# Fitting a minibinder to a surface of rings and charges

The site on UPF0398 protein Sez_1569, from Streptococcus equi subsp. zooepidemicus, mixes aromatic rings with acidic and basic side chains. A binder has to cover the greasy parts without stranding charged groups away from water. Here a 64-residue minibinder takes on that problem, with each mutant compared against the best so far, the working design. Every structure and binding verdict below comes from computation, not experiment.

Target sequence: MTAILVTGYRSFELGIFSEKDKRVAIIKKAIKRDLIAYLEEGVDWFIFTGNLGFEQWALEVANDLKKTYPLKTATIFAFETHGSTWNDRNQQHLQQFRATDFVKYSYPSYESPKQLKSYHHFLIHNTDGAYLFYDSEHETRLSYLVAAMKEQPCYPLSFLNFERLNDIADE

Starting binder: GMVSKAMLKELADKYKKIKEDPEWKEFDAKKPSFSEQAIFLRKNYGMDVNEDIFQDVLEHIEYE

The predicted pose of the binder on its target:
């Protein structure tokens, strides 16, 4: 059993507000290539955290790949209250995460910042590596999770960055 | 837009000051939900955060 944590920039961070945005197709093309490479190396689980944007598109690609590959999906939410105030469209995307093969809620609700750090350590300790849409030239809150991942011994990290997306767009 | 690490620090510094305000302390003593906290910050302190950005701010504080 080999599980890869899949996370990255959220749709609002990218300024993407429609599935028809041309950038979505380019990002999903990259995800498909990268997930296939993982599957061919023997990965059989992709683990999500339930965020819109990259994770949403990656889950869509993973679900399509299930038609060809024996893979499973999981979502480990930080809180049971995750997405409780999202609009109806985003609640539909959230439901896709709740419909993954395995679902876990780490906490009922937010009570302390310590929960967020503990949640990150749980994700890292329960996966075999991570695949992120993250670019070190555009640091966000993801920098903290990435730093924690780099502190984990023998924890492979792979990044999708803007340079690679530009290359794919130019093909 | 993208919420940079620098922006998270600015929001975190603002929130740390808000936490010392008696009105915030009175509100927080009622054990509001995470969503209610984000709404209160927007409405009463002009701290323009939604639930997701507020979580990012709290994460920044924990990792500081």
């Amino acid at each position: 059993m080999t599980a890869i944590l899949v996370t990255g920039y959220r749709s609002f961070e990218l300024g993407i507000f429609s599935e028809k945005d041309k950038r979505v197709a380019i990002i999903k093309k990259a995800i498909k290539r990268d997930l296939i490479a993982y599957l061919e190396e023997g990965v059989d689980w992709f683990i999500f955290t339930g965020n819109l944007g990259f994770e949403q598109w990656a889950l869509e690609v993973a679900n399509d790949l299930k038609k060809t590959y024996p893979l499973k999906t999981a979502t480990i939410f930080a809180f049971e209250t995750h997405g409780s105030t999202w609009n109806d469209r985003n609640q539909q995307h959230l439901q896709q995460f709740r419909a993954t093969d395995f679902v876990k809620y780490s906490y009922p609700s937010y009570e302390s910042p310590k929960q967020l750090k503990s949640y990150h350590h749980f994700l890292i300790h329960n996966t075999d590596g991570a695949y992120l849409f993250y670019d070190s030239e555009h640091e966000t809150r993801l920098s903290y999770l990435v730093a924690a991942m780099k502190e984990q011994p023998c924890y492979p990290l792979s990044f999708l960055n803007f340079e690679r997306l530009n290359d794919i767009a130019d093909e | 837009g993208m919420v940079s690490k620098a922006m998270l620090k600015e929001l975190a510094d603002k929130y740390k000051k808000i936490k010392e305000d008696p009105e915030w302390k009175e509100f927080d003593a009622k054990k509001p939900s995470f969503s209610e906290q984000a709404i209160f910050l927007r409405k009463n302190y002009g701290m323009d955060v939604n639930e997701d950005i507020f979580q990012d701010v709290l994460e920044h504080i924990e990792y500081e």

## The Tyr110 patch and its neighbors

In the binder, Gly1 grazes target Phe12 and Glu13, while Phe34 and Leu58 rest on target Tyr110. With methionine in place of Gly1, isoleucine in place of Phe34 and aspartate in place of Leu58, is it gain, loss or wash? A predicted wash, so the working design stands. Asp58 hydrogen-bonds to Tyr110, but binder Met2 loses several contacts, perhaps offsetting that.

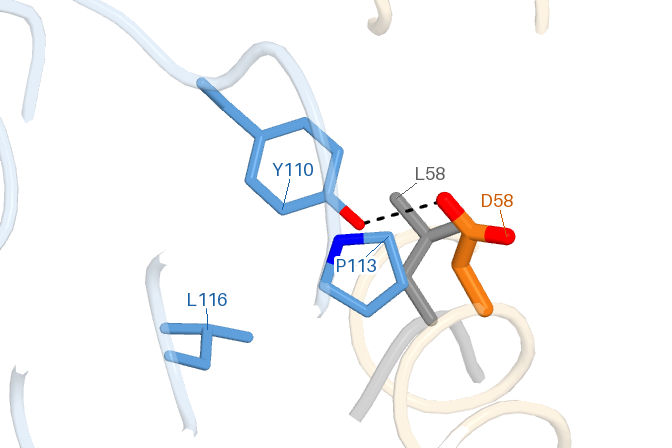
Aspartate in place of Leu58, with the old side chain gray, the new one orange, and target Tyr110, Pro113 and Leu116 blue. The close-ups each come from a single predicted structure, whose polar contacts are dashed; the text goes by what most predictions agree on, which may be fewer bonds.

Binder Glu62, on helix 4, lies against target Pro113, Lys114 and Lys117. Does isoleucine in its place affect binding? It seems to: predicted binding weakens, and the edit is dropped. The mutant has no reliable modelled pose, so contacts cannot explain why.

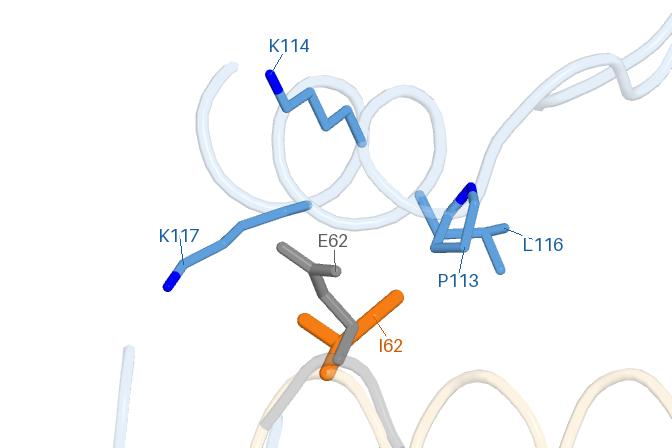
Isoleucine in place of Glu62, near target Pro113, Lys114 and Lys117.

On the same helix, Asp56 forms salt bridges with target Arg10 and Arg141, and Leu58 meets target Tyr110. With tyrosine in place of Asp56 and valine in place of Leu58, does the binder hold on as well? No, it is predicted to hold less well. Its placement is uncertain, but losing the acid between two arginines is a plausible cause.

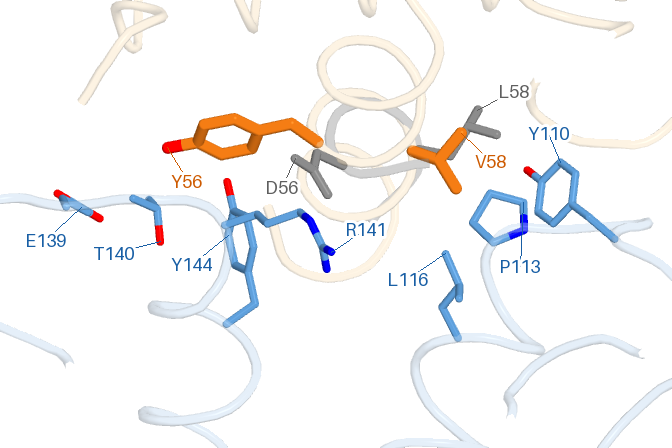
Tyrosine in place of Asp56 and valine in place of Leu58, near target Tyr110 and Arg141.

## Around Tyr144 and the binder's N-terminus

Binder Lys5, in helix 1, pairs with target Glu139 and touches Tyr144. Binder Glu59 hydrogen-bonds to target His120, while Glu23 makes no steady contact. What comes of proline in place of Lys5, leucine in place of Glu23 and isoleucine in place of Glu59? A large predicted gain, and all three enter the working design. Pro5 sits against target Glu139 and Thr140, and Ile59 against Leu116 and Tyr144. That greasy pair probably suits a hydrocarbon better than an acid, though no edit can take sole credit.

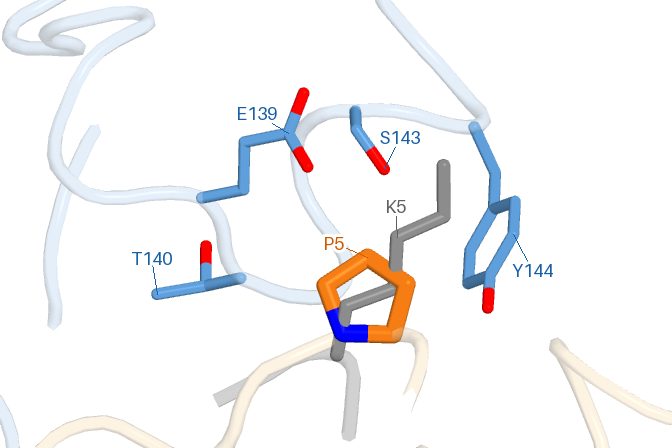
Proline in place of Lys5, near target Glu139, Thr140 and Tyr144.

Binder Gly1 now shares a backbone hydrogen bond with target Phe12, and Val3 skims target residues 139 to 141. Do histidine in place of Gly1 and serine in place of Val3 matter? They seem to: modelled binding weakens sharply. Ser3 gains hydrogen bonds to target Arg10, Glu13 and Arg141, but His1 has no steady partner and Met2 leaves target Tyr9, Glu13 and His138. The new bonds apparently cannot repay unseating the terminal loop.

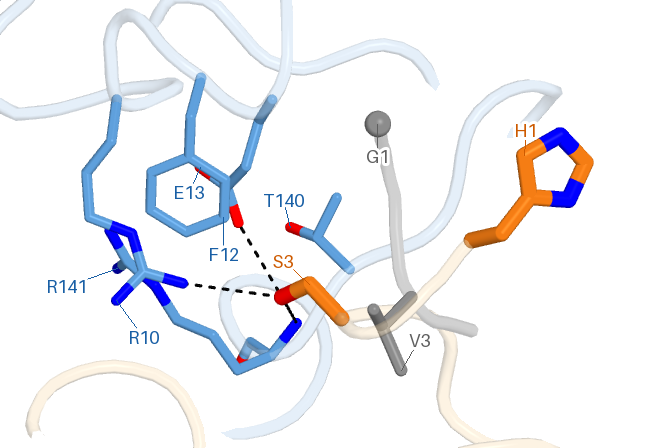
Serine in place of Val3 and histidine in place of Gly1, near target Arg10, Phe12 and Glu13.

Binder Tyr63, on helix 4, touches target Lys117, His120 and Tyr144, hydrogen-bonding to the histidine. With threonine in place of Gly1 and methionine in place of Tyr63, is the grip as good? No, it is predicted to loosen. Thr1 keeps the backbone bond to target Phe12, while Met63 retains only Tyr144. Either edit could be responsible.

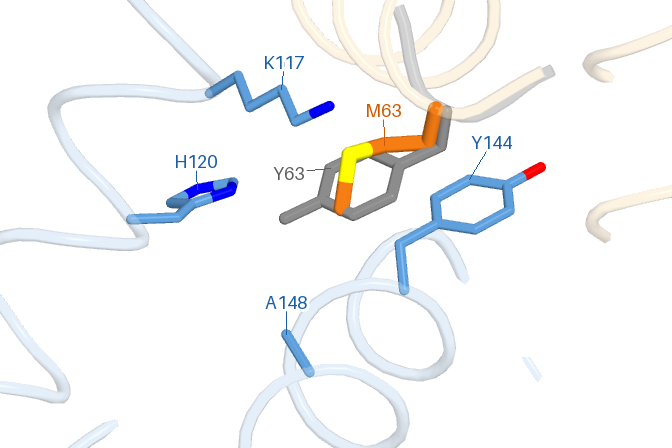
Methionine in place of Tyr63, near target Lys117, His120 and Tyr144.

## Helix 3 beside Thr85

On binder helix 3, Ser35 touches target Thr85 and Gln37 has no lasting contact. Glycine in place of Ser35 and methionine in place of Gln37: gain, loss or wash? A computed gain, and both are carried forward. Gly35 only brushes Thr85, while Met37 reaches target Tyr110. A flexible nonpolar chain suits an aromatic ring, though a new salt bridge from binder Lys31 to target Glu111 may also help.

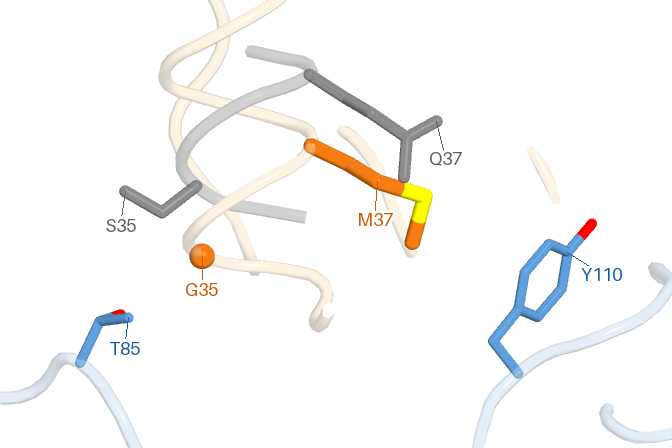
Glycine in place of Ser35 and methionine in place of Gln37, near target Thr85 and Tyr110.

## The Glu139 loop and its surroundings

Binder Pro5 rests on target Glu139 and Thr140, and Tyr63 spans target Lys117, His120 and Tyr144. Do leucine in place of Pro5 and valine in place of Tyr63 change anything? Apparently so: predicted binding weakens. Leu5 adds contact with Tyr144, but Val63 loses Lys117 and His120. The cost could lie in that shorter reach or in giving up proline's rigidity.

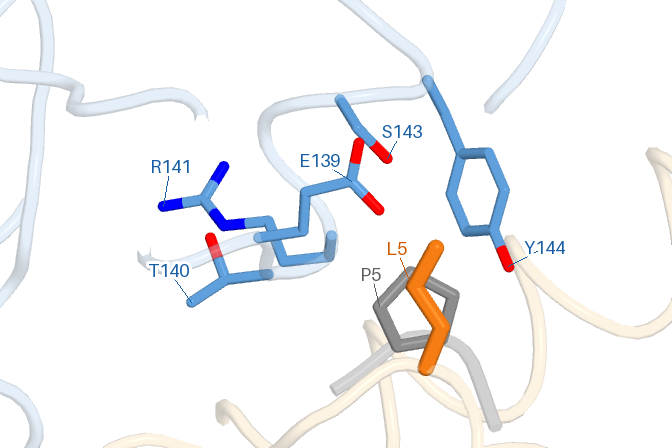
Leucine in place of Pro5, near target Glu139, Thr140 and Tyr144.

Binder Val3 and Pro5 border that same target loop, while His60 hydrogen-bonds to target Tyr144. Does a mutant with asparagine in place of Val3, lysine in place of Pro5 and isoleucine in place of His60 hold on as well? No, its predicted hold is far weaker. Lys5 forms a salt bridge with target Glu139, but Ile60 cannot make the hydrogen bond, and binder Gly1 and Met2 lose contacts. A displaced N-terminus is again a suspect.

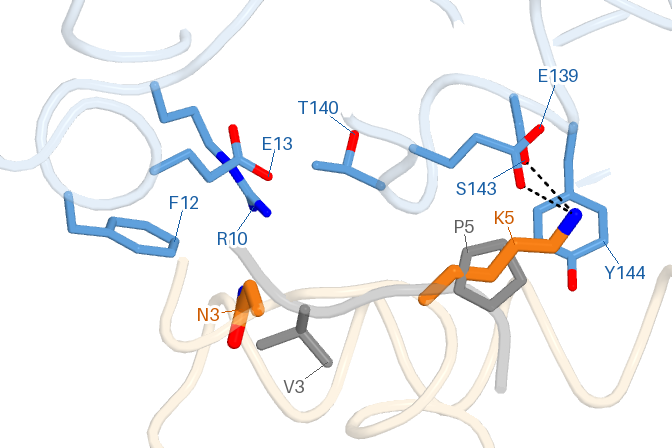
Lysine in place of Pro5 and asparagine in place of Val3, near target Phe12, Glu139 and Ser143.

Binder Met2 nestles among target Tyr9, Glu13, His138, Thr140 and Phe162, and Glu62 lies along target Pro113, Lys114 and Lys117. Are phenylalanine in place of Met2 and alanine in place of Glu62 a gain, loss or wash? A computed wash, and neither is kept. Phe2 preserves methionine's contacts and adds target Leu14, suggesting room for a ring, while Ala62 reaches only Pro113.

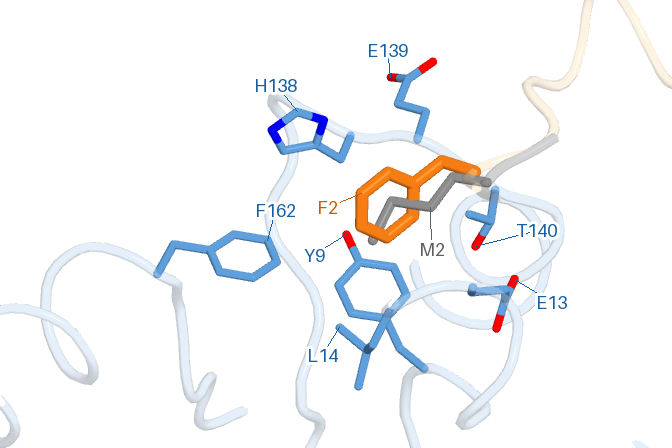
Phenylalanine in place of Met2, near target Tyr9, Leu14, His138 and Phe162.

Binder Ser4, in the terminal loop, just grazes target Glu139. Does threonine in its place affect binding? It doesn't appear to in the prediction. Thr4 makes the same glancing contact, so its extra methyl probably has little to cover.

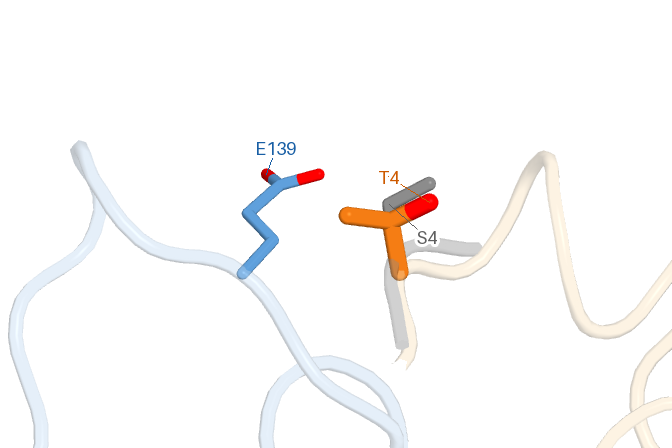
Threonine in place of Ser4, near target Glu139.

## Where helices 3 and 4 meet the target

Binder Asp56 bridges target Arg10 and Arg141, while Ile59 and Tyr63 both touch target His120 and Tyr144. Does the hold survive glutamine in place of Asp56, tryptophan in place of Ile59 and methionine in place of Tyr63? It is predicted to weaken greatly. Trp59 touches a wider patch, but the salt bridges vanish, Met63 keeps only Tyr144 and the binder shifts. Lost charge and excess bulk are both plausible causes.

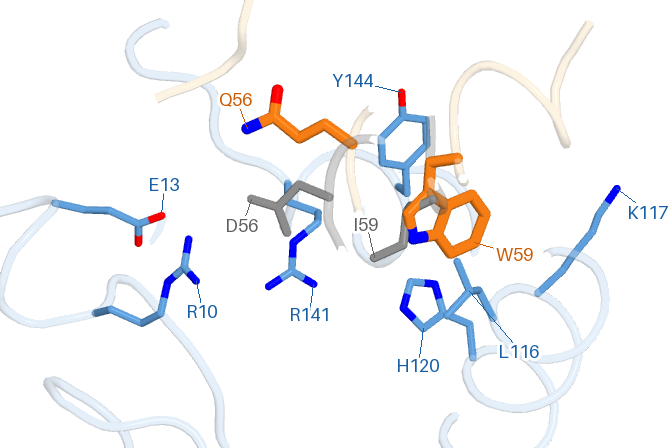
Tryptophan in place of Ile59 and glutamine in place of Asp56, near target Arg10, His120 and Arg141.

Binder Phe34 leans on target Phe79 and Tyr110. Isoleucine in its place: gain, loss or wash? A slight predicted gain, which joins the working design. Ile34 touches the same rings, and binder Ile39 now meets target Thr85. The smaller side chain may let helix 3 settle a little better.

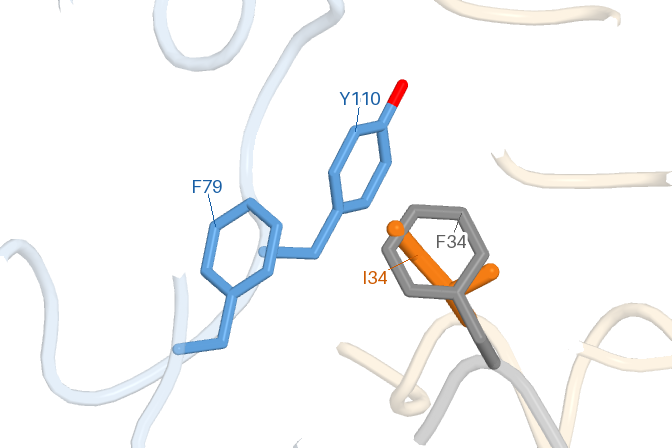
Isoleucine in place of Phe34, near target Phe79 and Tyr110.

Binder Ile39 touches target Thr85, and Glu62 now hydrogen-bonds to the backbone of target Lys114. Do asparagine in place of Ile39 and methionine in place of Glu62 affect binding? Not noticeably in the model, so neither stays. Asn39 hardly reaches Thr85, while Met62 still covers target Pro113, Lys114 and Lys117. The acid at 62 looks dispensable despite the nearby lysines.

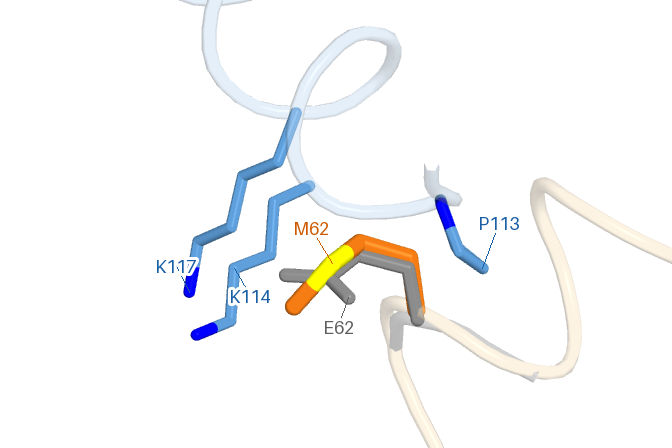
Methionine in place of Glu62, near target Pro113, Lys114 and Lys117.

Binder Tyr63 still contacts target Lys117, His120 and Tyr144. With asparagine in its place, does the binder hold on as well? Yes, about as well by prediction, though tyrosine stays. Asn63 touches only Tyr144, while binder Asp52 gains a salt bridge to target Arg10 that may compensate. This cautions against blaming the earlier losses on position 63 alone.

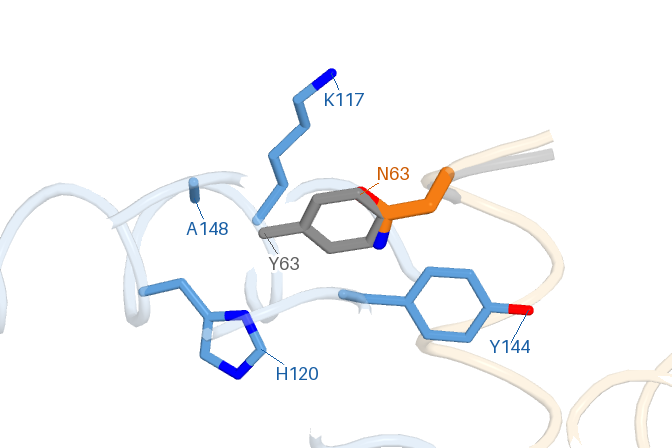
Asparagine in place of Tyr63, near target Lys117, His120 and Tyr144.

## The Pro113 patch and the surrounding loops

Binder Pro5 meets target Glu139 and Thr140, His60 bonds to target Tyr144, and Glu62 to target Lys114. Where do leucine in place of Pro5, lysine in place of His60 and alanine in place of Glu62 leave things? At a predicted wash, with the working design unchanged. Leu5 and Lys60 both touch Tyr144, and Ala62 keeps only target Pro113. Added packing may balance the lost hydrogen bonds.

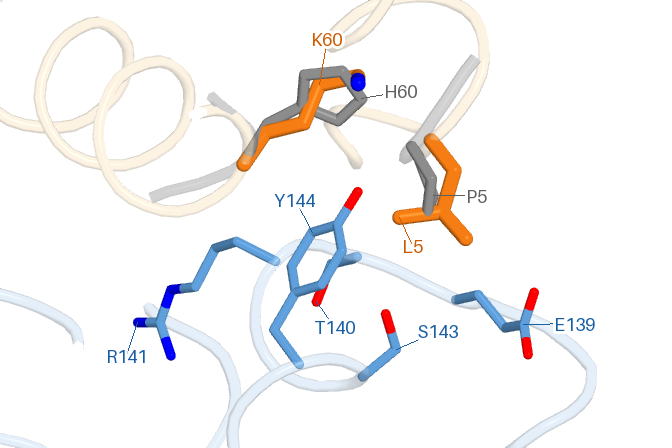
Leucine in place of Pro5 and lysine in place of His60, near target Glu139, Thr140 and Tyr144.

Binder Glu20 has no steady target partner, Ser33 touches target Thr81 from a loop, and Glu62 covers the Pro113 patch. Do lysine in place of Glu20, threonine in place of Ser33 and alanine in place of Glu62 alter binding? They aren't predicted to. Lys20 finds no partner either, Thr33 keeps Thr81 and Ala62 keeps Pro113, again suggesting that a long side chain at 62 adds little.

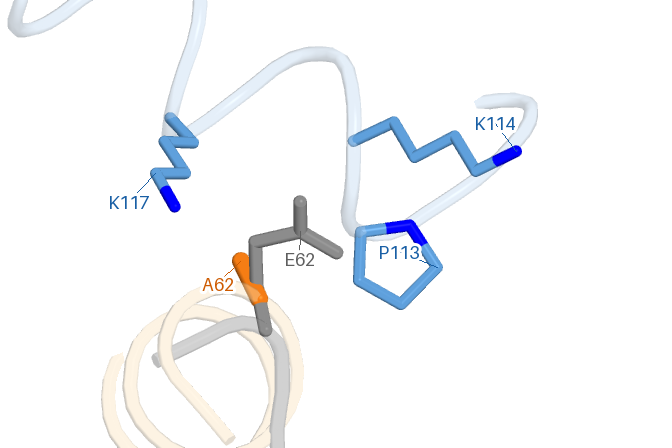
Alanine in place of Glu62, near target Pro113, Lys114 and Lys117.

Binder Glu51 hydrogen-bonds to target Thr85 and the Gly83 backbone, at the other end of helix 4 from Glu62 and its patch. With isoleucine in place of Glu51 and valine in place of Glu62, is the hold as good? Yes, the computed hold is similar, and neither edit is adopted. Ile51 rests on Thr85, Val62 covers the patch, and binder Asp52 pairs with target Arg10, possibly making up for the missing bonds.

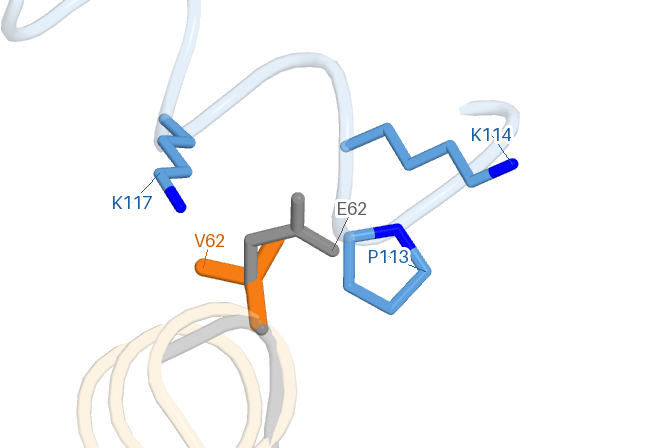
Valine in place of Glu62, near target Pro113, Lys114 and Lys117.

Binder Met2 sits among target Tyr9, His138 and Phe162, and Tyr63 bonds to target His120. Leucine in place of Met2 and glutamine in place of Tyr63: gain, loss or wash? A modelled wash. Leu2 keeps all of methionine's partners except Phe162, and Gln63 touches only target Tyr144. Position 2 seems to accept several hydrophobic shapes.

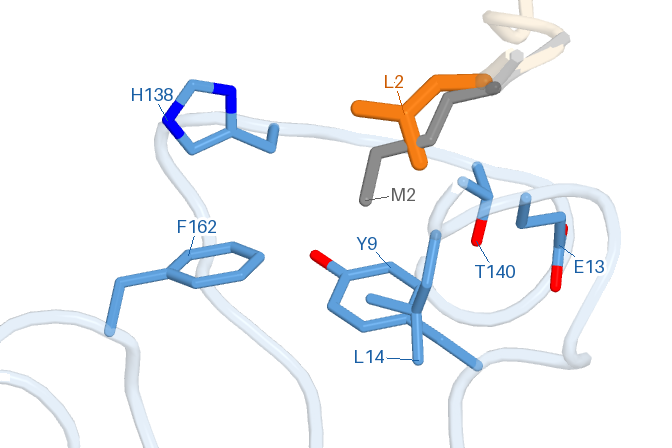
Leucine in place of Met2, near target Tyr9, His138 and Phe162.

## The whole interface

The best design carries Pro5, Leu23, Ile34, Gly35, Met37 and Ile59. It has a confidently modelled interface and is predicted to bind far better than the start.

Its sequence: GMVSPAMLKELADKYKKIKEDPLWKEFDAKKPSIGEMAIFLRKNYGMDVNEDIFQDVLIHIEYE

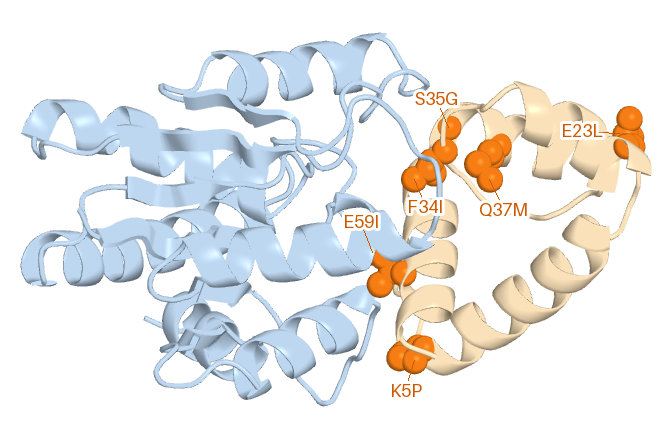
The final complex, with the target pale blue, the binder pale orange and side chains that differ from the start as orange spheres.

The predictions favor nonpolar side chains against this target's rings: methionine or a comparable hydrophobe at binder position 2, Ile34 and Met37 on target Tyr110, and Ile59 against target Leu116, His120 and Tyr144. They also favor Pro5 beside the target's Glu139 loop, although only Ile34 among the retained edits is tested alone.

Among the binder's polar residues, the best case is for keeping Asp56 between target Arg10 and Arg141. Positions 51, 60, 62 and 63 each tolerate some replacements, though isoleucine at 62 is an unexplained setback. The predictions argue against combinations that remove the acid at 56, crowd position 59 or pull Gly1 and Met2 from their seats, even when new contacts appear elsewhere.